# Fitting a minibinder to a bacterial NIPSNAP family protein

A surface that mixes aromatic rings with charged groups poses a double problem: a binder must cover the nonpolar parts without stranding the polar ones. This site on a bacterial NIPSNAP family protein presents both, across helices, strands and loops.

Target sequence: MFTCVITYEVAPGKTEAFRDYARAWITLVEKYGGTHHGYFSPPLDHETALLPEAAFSFQGLGHPAPPNRGYALFSFPNRKAYETYRTKVGEDALCQQTTARFEEDPCFLRYDRSFSIPISCA

Starting minibinder: QIFFYYDMRGGNDVDFLRFVERLALFLADKYEASELLELAEEAREVAESGDEEKQRGGLLYMIELKKLAKKVLKEKGIDISDLEWYKLQKEAAQ

Backbone model:
């Protein structure tokens, strides 16, 4: 089992578009054999008050994420399952629509994808 | 997630643009598609420019390369799927 970790630089003013993109990919990952652990987005202006203030962090252990930062975490049981997903999802209409919409009006400027080993809680 | 775009592990904005250049050159040679050479040159020029703001736009160059490559190859009777696009990127990365 491995976890894919993606960080994004969300385009300024595109947070709602990024959330729509994220919802589609949560659906697609789970439809094709993945386990999605969540997408996390920059706050909208009215949401900034929901975040803890870093100034209350003893020794600076908490701070806001970098501006426009998004995250995605999802897992697959093995490499074969992941490659099957990549083959199958390309035929899915939601994937094709989401990809076309992204390419017409990109909601993020950069991304980084890495693979890690999840730690079991049990 | 960006399913159909290969990403360079451990790369920065300049390395990503260098990959856009490499991919454009690879496709131009593989398919005799000289129309892609200008985009390869543009990616190279931005990578060498020292302009960090322009260099952050590398994903837009990759999107443009995909659009142009699909158009040019379709005119040659070659229809590449998004999965084939990803595989071509892996092949270009060696």

Structures and outcomes alike come from computational prediction, with no laboratory measurement behind them.

The binder meets the target through its N-terminal loop and several helices. Each mutant is compared with the parent sequence, the best design up to that point. Mutated residues belong to the binder, and the partners they touch to the target.

## Glycine in place of Ile2

Ile2, in the N-terminal loop, lies against target Phe102, Phe108 and Tyr111, and its backbone hydrogen-bonds to Tyr21 and Arg113. With glycine, the predicted association seems to hold, and the parent stays. Gly2 makes no lasting contact, but binder Phe3 and Leu59 now reach Phe102, perhaps compensating.

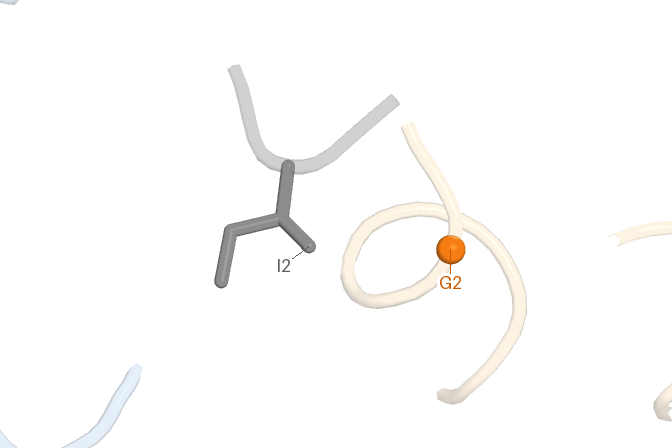
Glycine in place of Ile2, with the old binder overlaid on the new pose and no target residue near enough to draw; close-ups show old side chains in gray, new ones in orange and target residues in blue. The close-ups each come from a single predicted structure, whose polar contacts are dashed; the text follows the consensus of the predictions, so the two can differ.

## Tyrosine in place of Gly57

Gly57, in a loop between binder helices, has no steady partner. Tyrosine is predicted to improve binding, and this mutant becomes the parent. Tyr57 rests against target Glu9, Leu109 and Arg110 and hydrogen-bonds to Glu9, while binder Arg56 gains a salt bridge to that glutamate. A ring with a polar tip probably suits this mixed patch.

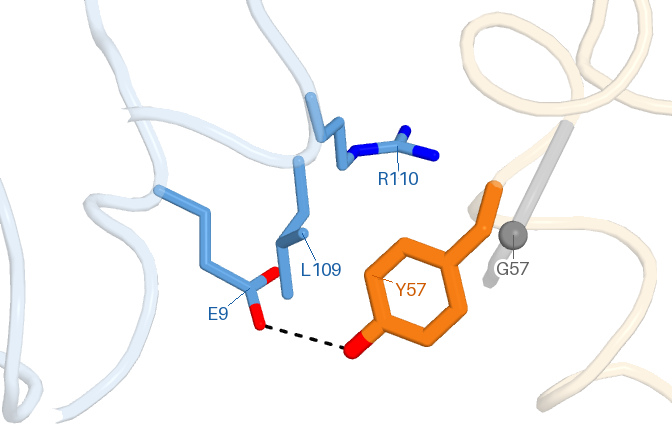
Tyrosine in place of Gly57, with target Glu9, Leu109 and Arg110.

## Threonine in place of Phe3

Phe3 touches target Trp25, Arg86, Val89, Gly90 and Cys95. The computed outcome of threonine for engagement of the target is a loss, and the mutation is dropped. Thr3 touches only Thr99, the pose shifts, and binder Gln1 loses backbone hydrogen bonds to Trp25 and Tyr39. Threonine is probably too short and polar for this pocket.

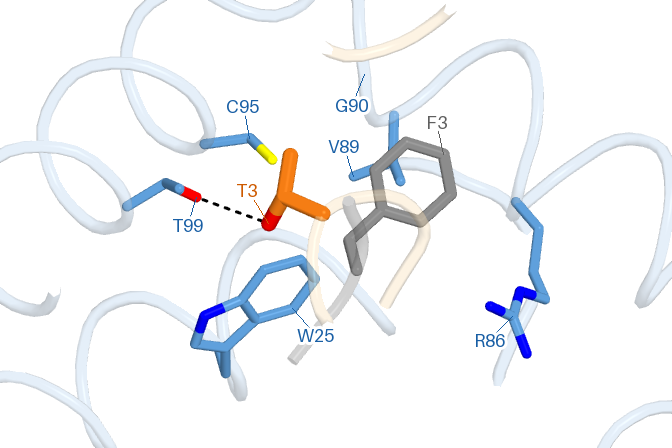
Threonine in place of Phe3, with target Trp25, Arg86, Val89, Gly90, Cys95 and Thr99.

## Glutamine in place of Arg56

Arg56, on the third helix, forms a salt bridge with target Glu9 and contacts Arg110 despite their like charges. Per the model, binding with glutamine moves downward, so arginine stays. Gln56 hydrogen-bonds to Arg110 but leaves Glu9, suggesting that the salt bridge outweighs the repulsion.

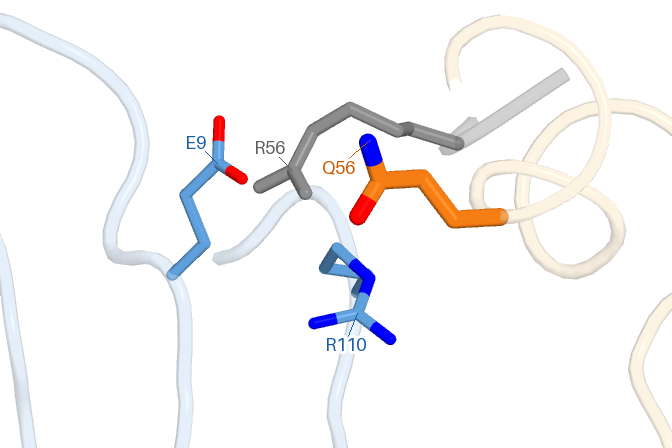
Glutamine in place of Arg56, with target Glu9 and Arg110.

## Leucine in place of Tyr5

Tyr5 leans on target Glu103 and hydrogen-bonds to it. The leucine mutation compromises predicted affinity and is set aside. Leu5 finds no stable partner, and the pose shifts. A hydrocarbon side chain cannot donate a hydrogen bond to a carboxylate, which may explain the loss.

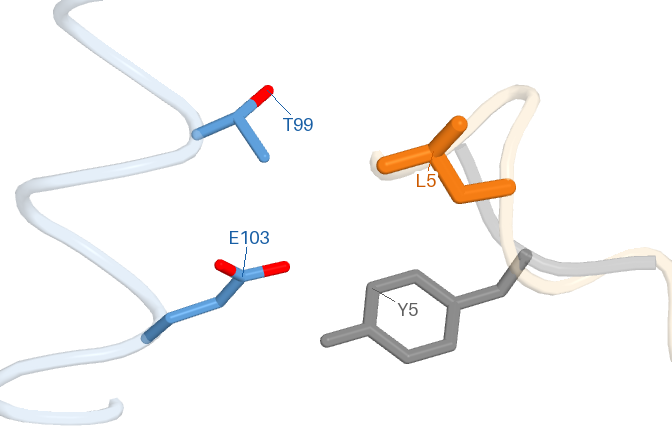
Leucine in place of Tyr5, with target Thr99 and Glu103.

## Proline in place of Ile2

Ile2 still contacts target Phe102, Phe108 and Tyr111, with backbone bonds to Tyr21 and Arg113. For the proline mutant, computed affinity improves, making it the new parent. Pro2 nestles among Ile6, Tyr8, Phe108 and Tyr111 and keeps the Arg113 bond, while binder Gln1 gains contacts with Phe74 and Arg113. Since glycine is tolerated, the benefit may owe more to a stiffened loop than to side-chain bulk.

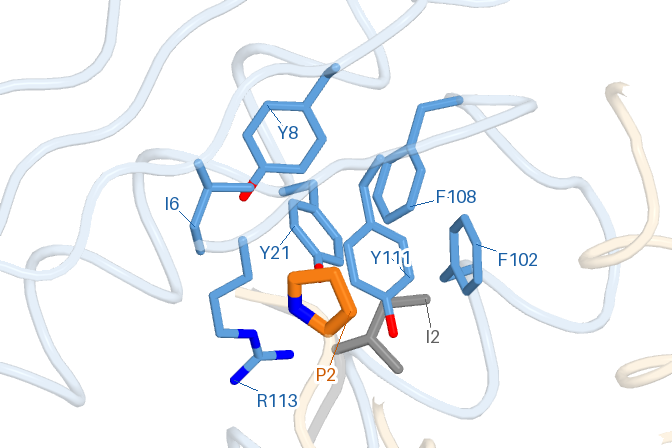
Proline in place of Ile2, with target Ile6, Tyr8, Tyr21, Phe102, Phe108, Tyr111 and Arg113.

## Tyrosine in place of Phe4

Phe4 covers target Gly90, Cys95 and Thr99. With tyrosine, the modelled association appears unchanged, and the parent is retained. Tyr4 stays on Gly90 and hydrogen-bonds to its backbone but leaves Cys95 and Thr99, apparently an even trade.

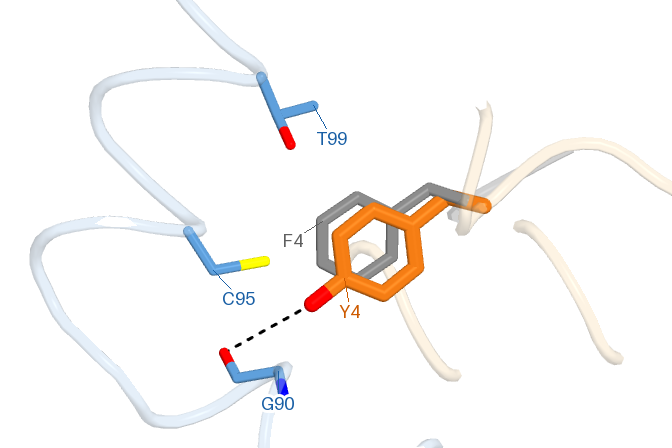
Tyrosine in place of Phe4, with target Gly90, Cys95 and Thr99.

## Histidine in place of Tyr5

Tyr5 retains its packing and hydrogen bond with target Glu103. Histidine is expected to weaken binding and is not carried forward. His5 makes no persistent contact. Although it can donate a hydrogen bond, it may lack tyrosine's reach.

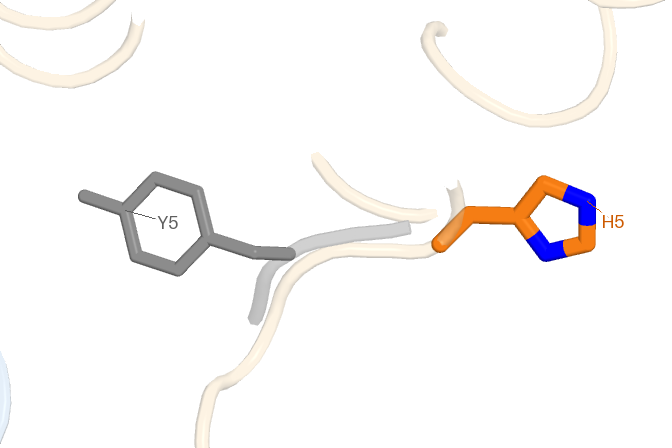
Histidine in place of Tyr5, with the old binder overlaid on the new pose and no target residue near enough to draw.

## Leucine in place of Phe3

Phe3 now touches target Trp25, Arg86, Val89 and Gly90, and its backbone bonds to Arg86. The predicted outcome of leucine is an improvement, and this mutant becomes the parent. Leu3 keeps Trp25 and Arg86 but exchanges Val89 and Gly90 for Tyr82 and Tyr85. Longer and less polar than threonine, yet more pliable than phenylalanine, it plausibly fits better among these rings.

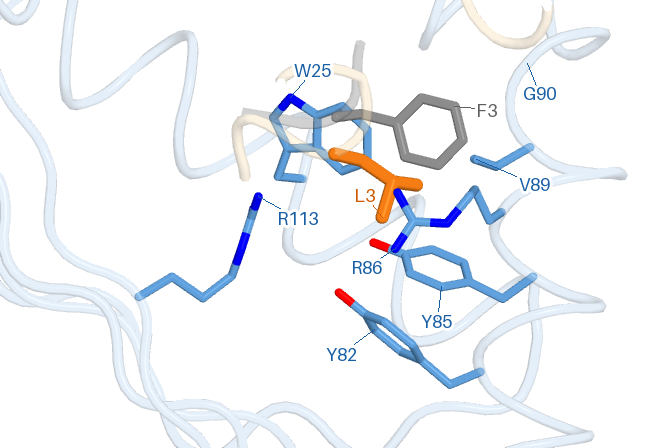
Leucine in place of Phe3, with target Trp25, Tyr82, Tyr85, Arg86, Val89, Gly90 and Arg113.

## Leucine in place of Gln1

Gln1 sits against target Ile6, Trp25 and Phe74, hydrogen-bonding to Tyr85 and Arg113 and, through its backbone, to Tyr21 and Tyr39. With leucine, modelled binding falls steeply, so glutamine stays. The pose shifts: Leu1 takes over Phe108, Tyr111 and the Arg113 backbone bond from binder Pro2, which moves toward Trp25. Glutamine's amide probably helps hold the loop in register.

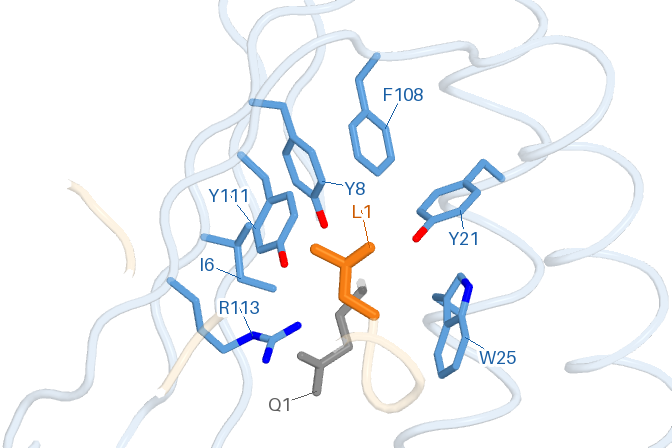
Leucine in place of Gln1, with target Ile6, Tyr8, Tyr21, Trp25, Phe108, Tyr111 and Arg113.

## Methionine in place of Lys66

Lys66, on the fourth helix, lies along target Glu103 and forms a salt bridge with it. The methionine mutation severely compromises predicted affinity and is discarded. Met66 still touches Glu103, but the bridge is gone, and binder Leu3 loses its packing on Tyr82, Tyr85 and Arg86. A similar shape seems insufficient without the charge.

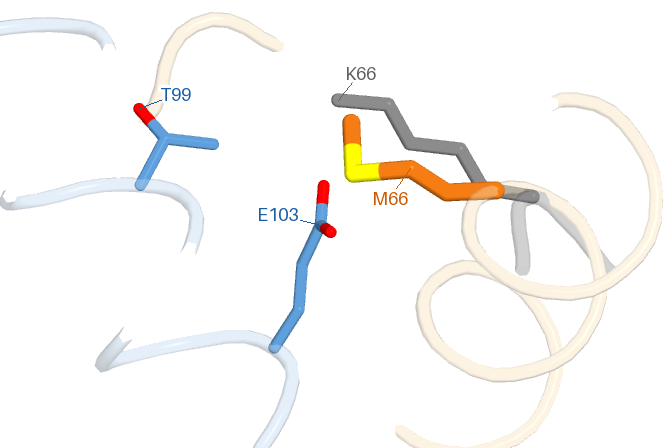
Methionine in place of Lys66, with target Thr99 and Glu103.

## Glutamine in place of Lys66

The parent's Lys66 pairs with target Glu103. For the glutamine mutant, computed affinity declines sharply, and lysine remains. Gln66 hydrogen-bonds to Glu103 and binder Lys70 forms a salt bridge there, but binder Tyr5 loses its bond to that residue. Together with methionine, this suggests that the charge is needed at this particular position.

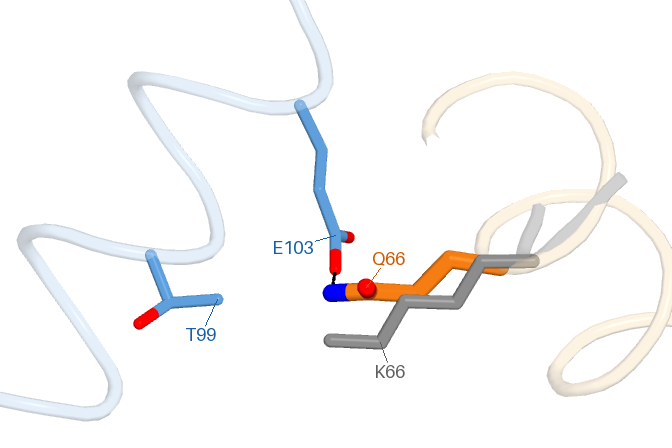
Glutamine in place of Lys66, with target Thr99 and Glu103.

## Leucine in place of Pro2

Pro2 contacts target Tyr8, Phe108 and Tyr111, with a backbone bond to Arg113. With leucine, the predicted association deteriorates greatly, so proline is kept. Leu2 swaps Tyr8 for Phe102, resembling the original isoleucine, and binder Gln1 loses its bonds to Tyr39 and Arg113. Proline's constraint may be what positions its neighbor.

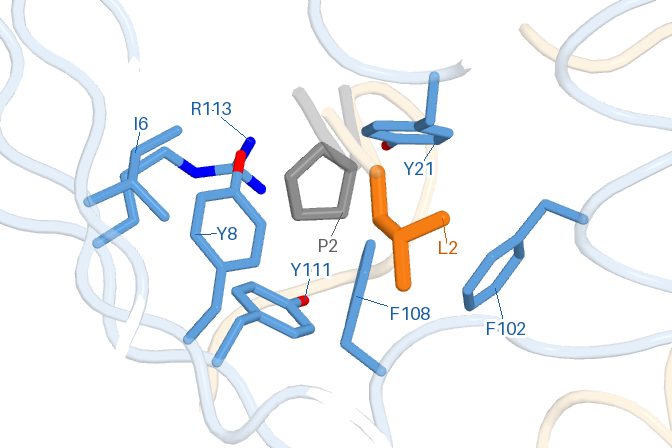
Leucine in place of Pro2, with target Ile6, Tyr8, Tyr21, Phe102, Phe108, Tyr111 and Arg113.

## Asparagine in place of Asp7

Asp7, further along the N-terminal loop, hydrogen-bonds to target Tyr111 and forms a salt bridge with Arg113. Asparagine is predicted to weaken binding and is not adopted. Asn7 hydrogen-bonds to Asp112 and the backbone of Arg113, but these neutral bonds apparently cannot replace the ion pair.

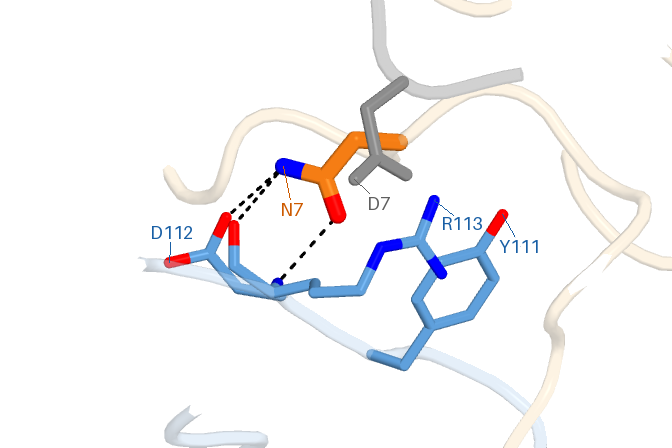
Asparagine in place of Asp7, with target Tyr111, Asp112 and Arg113.

## Lysine in place of Tyr86

Binder Tyr86, on the fifth helix, rests on target Arg86. The modelled outcome of lysine is a loss of engagement, leaving the parent unchanged. Lys86 brings a positive charge close to the arginine, so repulsion probably replaces favorable packing by the ring.

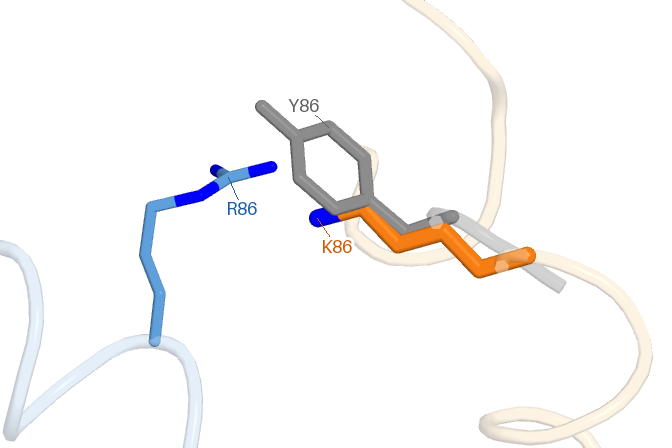
Lysine in place of binder Tyr86, with target Arg86.

## Leucine in place of Asp7

Asp7 links target Tyr111 and Arg113 through its carboxylate. Per the model, binding with leucine drops a long way, and aspartate stays. Leu7 merely touches Tyr111. Lacking even asparagine's hydrogen bonding, it offers Arg113 no polar partner, which may explain the larger loss.

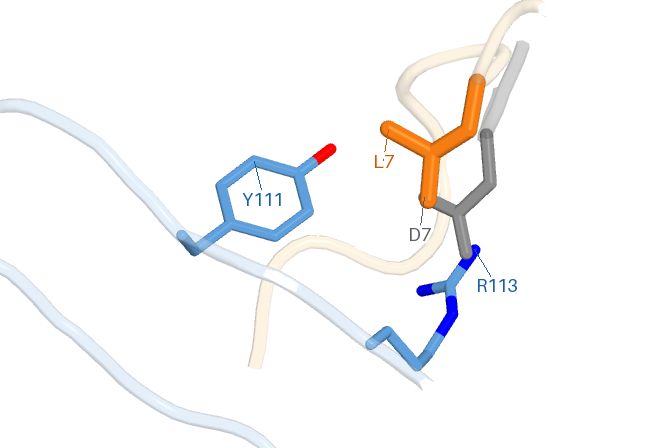
Leucine in place of Asp7, with target Tyr111 and Arg113.

## Tyrosine in place of Asp7

Asp7 again starts out bonded to target Tyr111 and Arg113. The tyrosine mutation greatly reduces expected affinity and is dropped. Tyr7 holds no steady contact, and binder Tyr5 loses its backbone bond to Arg113. A bulky neutral ring seems a poor substitute for a compact anion.

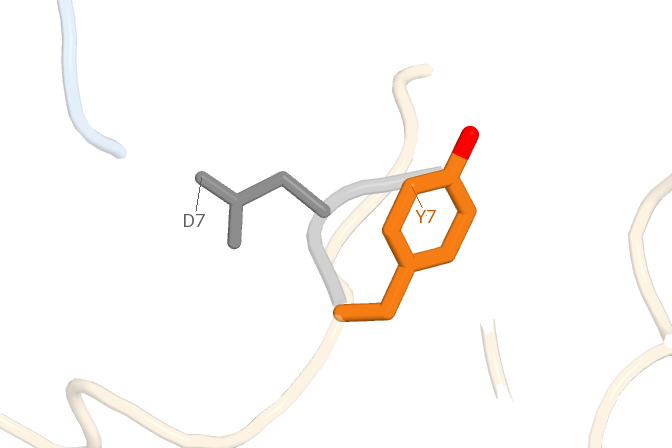
Tyrosine in place of Asp7, with the old binder overlaid on the new pose and no target residue near enough to draw.

## What the target asks of a binder

The best design carries proline in place of Ile2, leucine in place of Phe3 and tyrosine in place of Gly57. It is predicted to bind far better than the start, with a confidently modelled interface.

Final minibinder: QPLFYYDMRGGNDVDFLRFVERLALFLADKYEASELLELAEEAREVAESGDEEKQRYGLLYMIELKKLAKKVLKEKGIDISDLEWYKLQKEAAQ

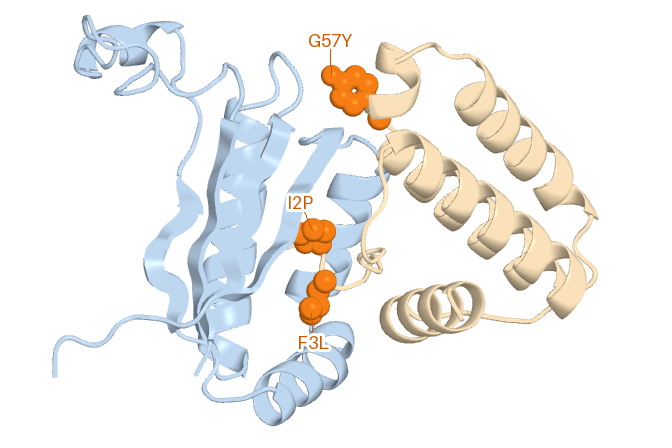
The final complex, with the target in pale blue, the binder in pale orange and side chains that differ from the start as orange spheres.

The predictions favor an N-terminal loop closely fitted to the target's aromatic surface: glutamine at position 1 for hydrogen bonding, rigid proline at 2, and leucine at 3 among target Trp25, Tyr82 and Tyr85. Position 4 accepts phenylalanine or tyrosine.

Around that loop, they favor complementary charges, with binder Asp7 facing target Arg113, Lys66 facing Glu103 and Arg56 facing Glu9. Tyrosines at binder positions 5, 57 and 86 suit target Glu103, Glu9 and Arg86, respectively.

They disfavor neutralizing these salt bridges, even with a similar amide, or placing lysine against target Arg86. Leucine at 1, 2 or 5, histidine at 5 and threonine at 3 are also changes to avoid. Nonpolar side chains appear to help only where their shape fits and no useful polar bond is sacrificed.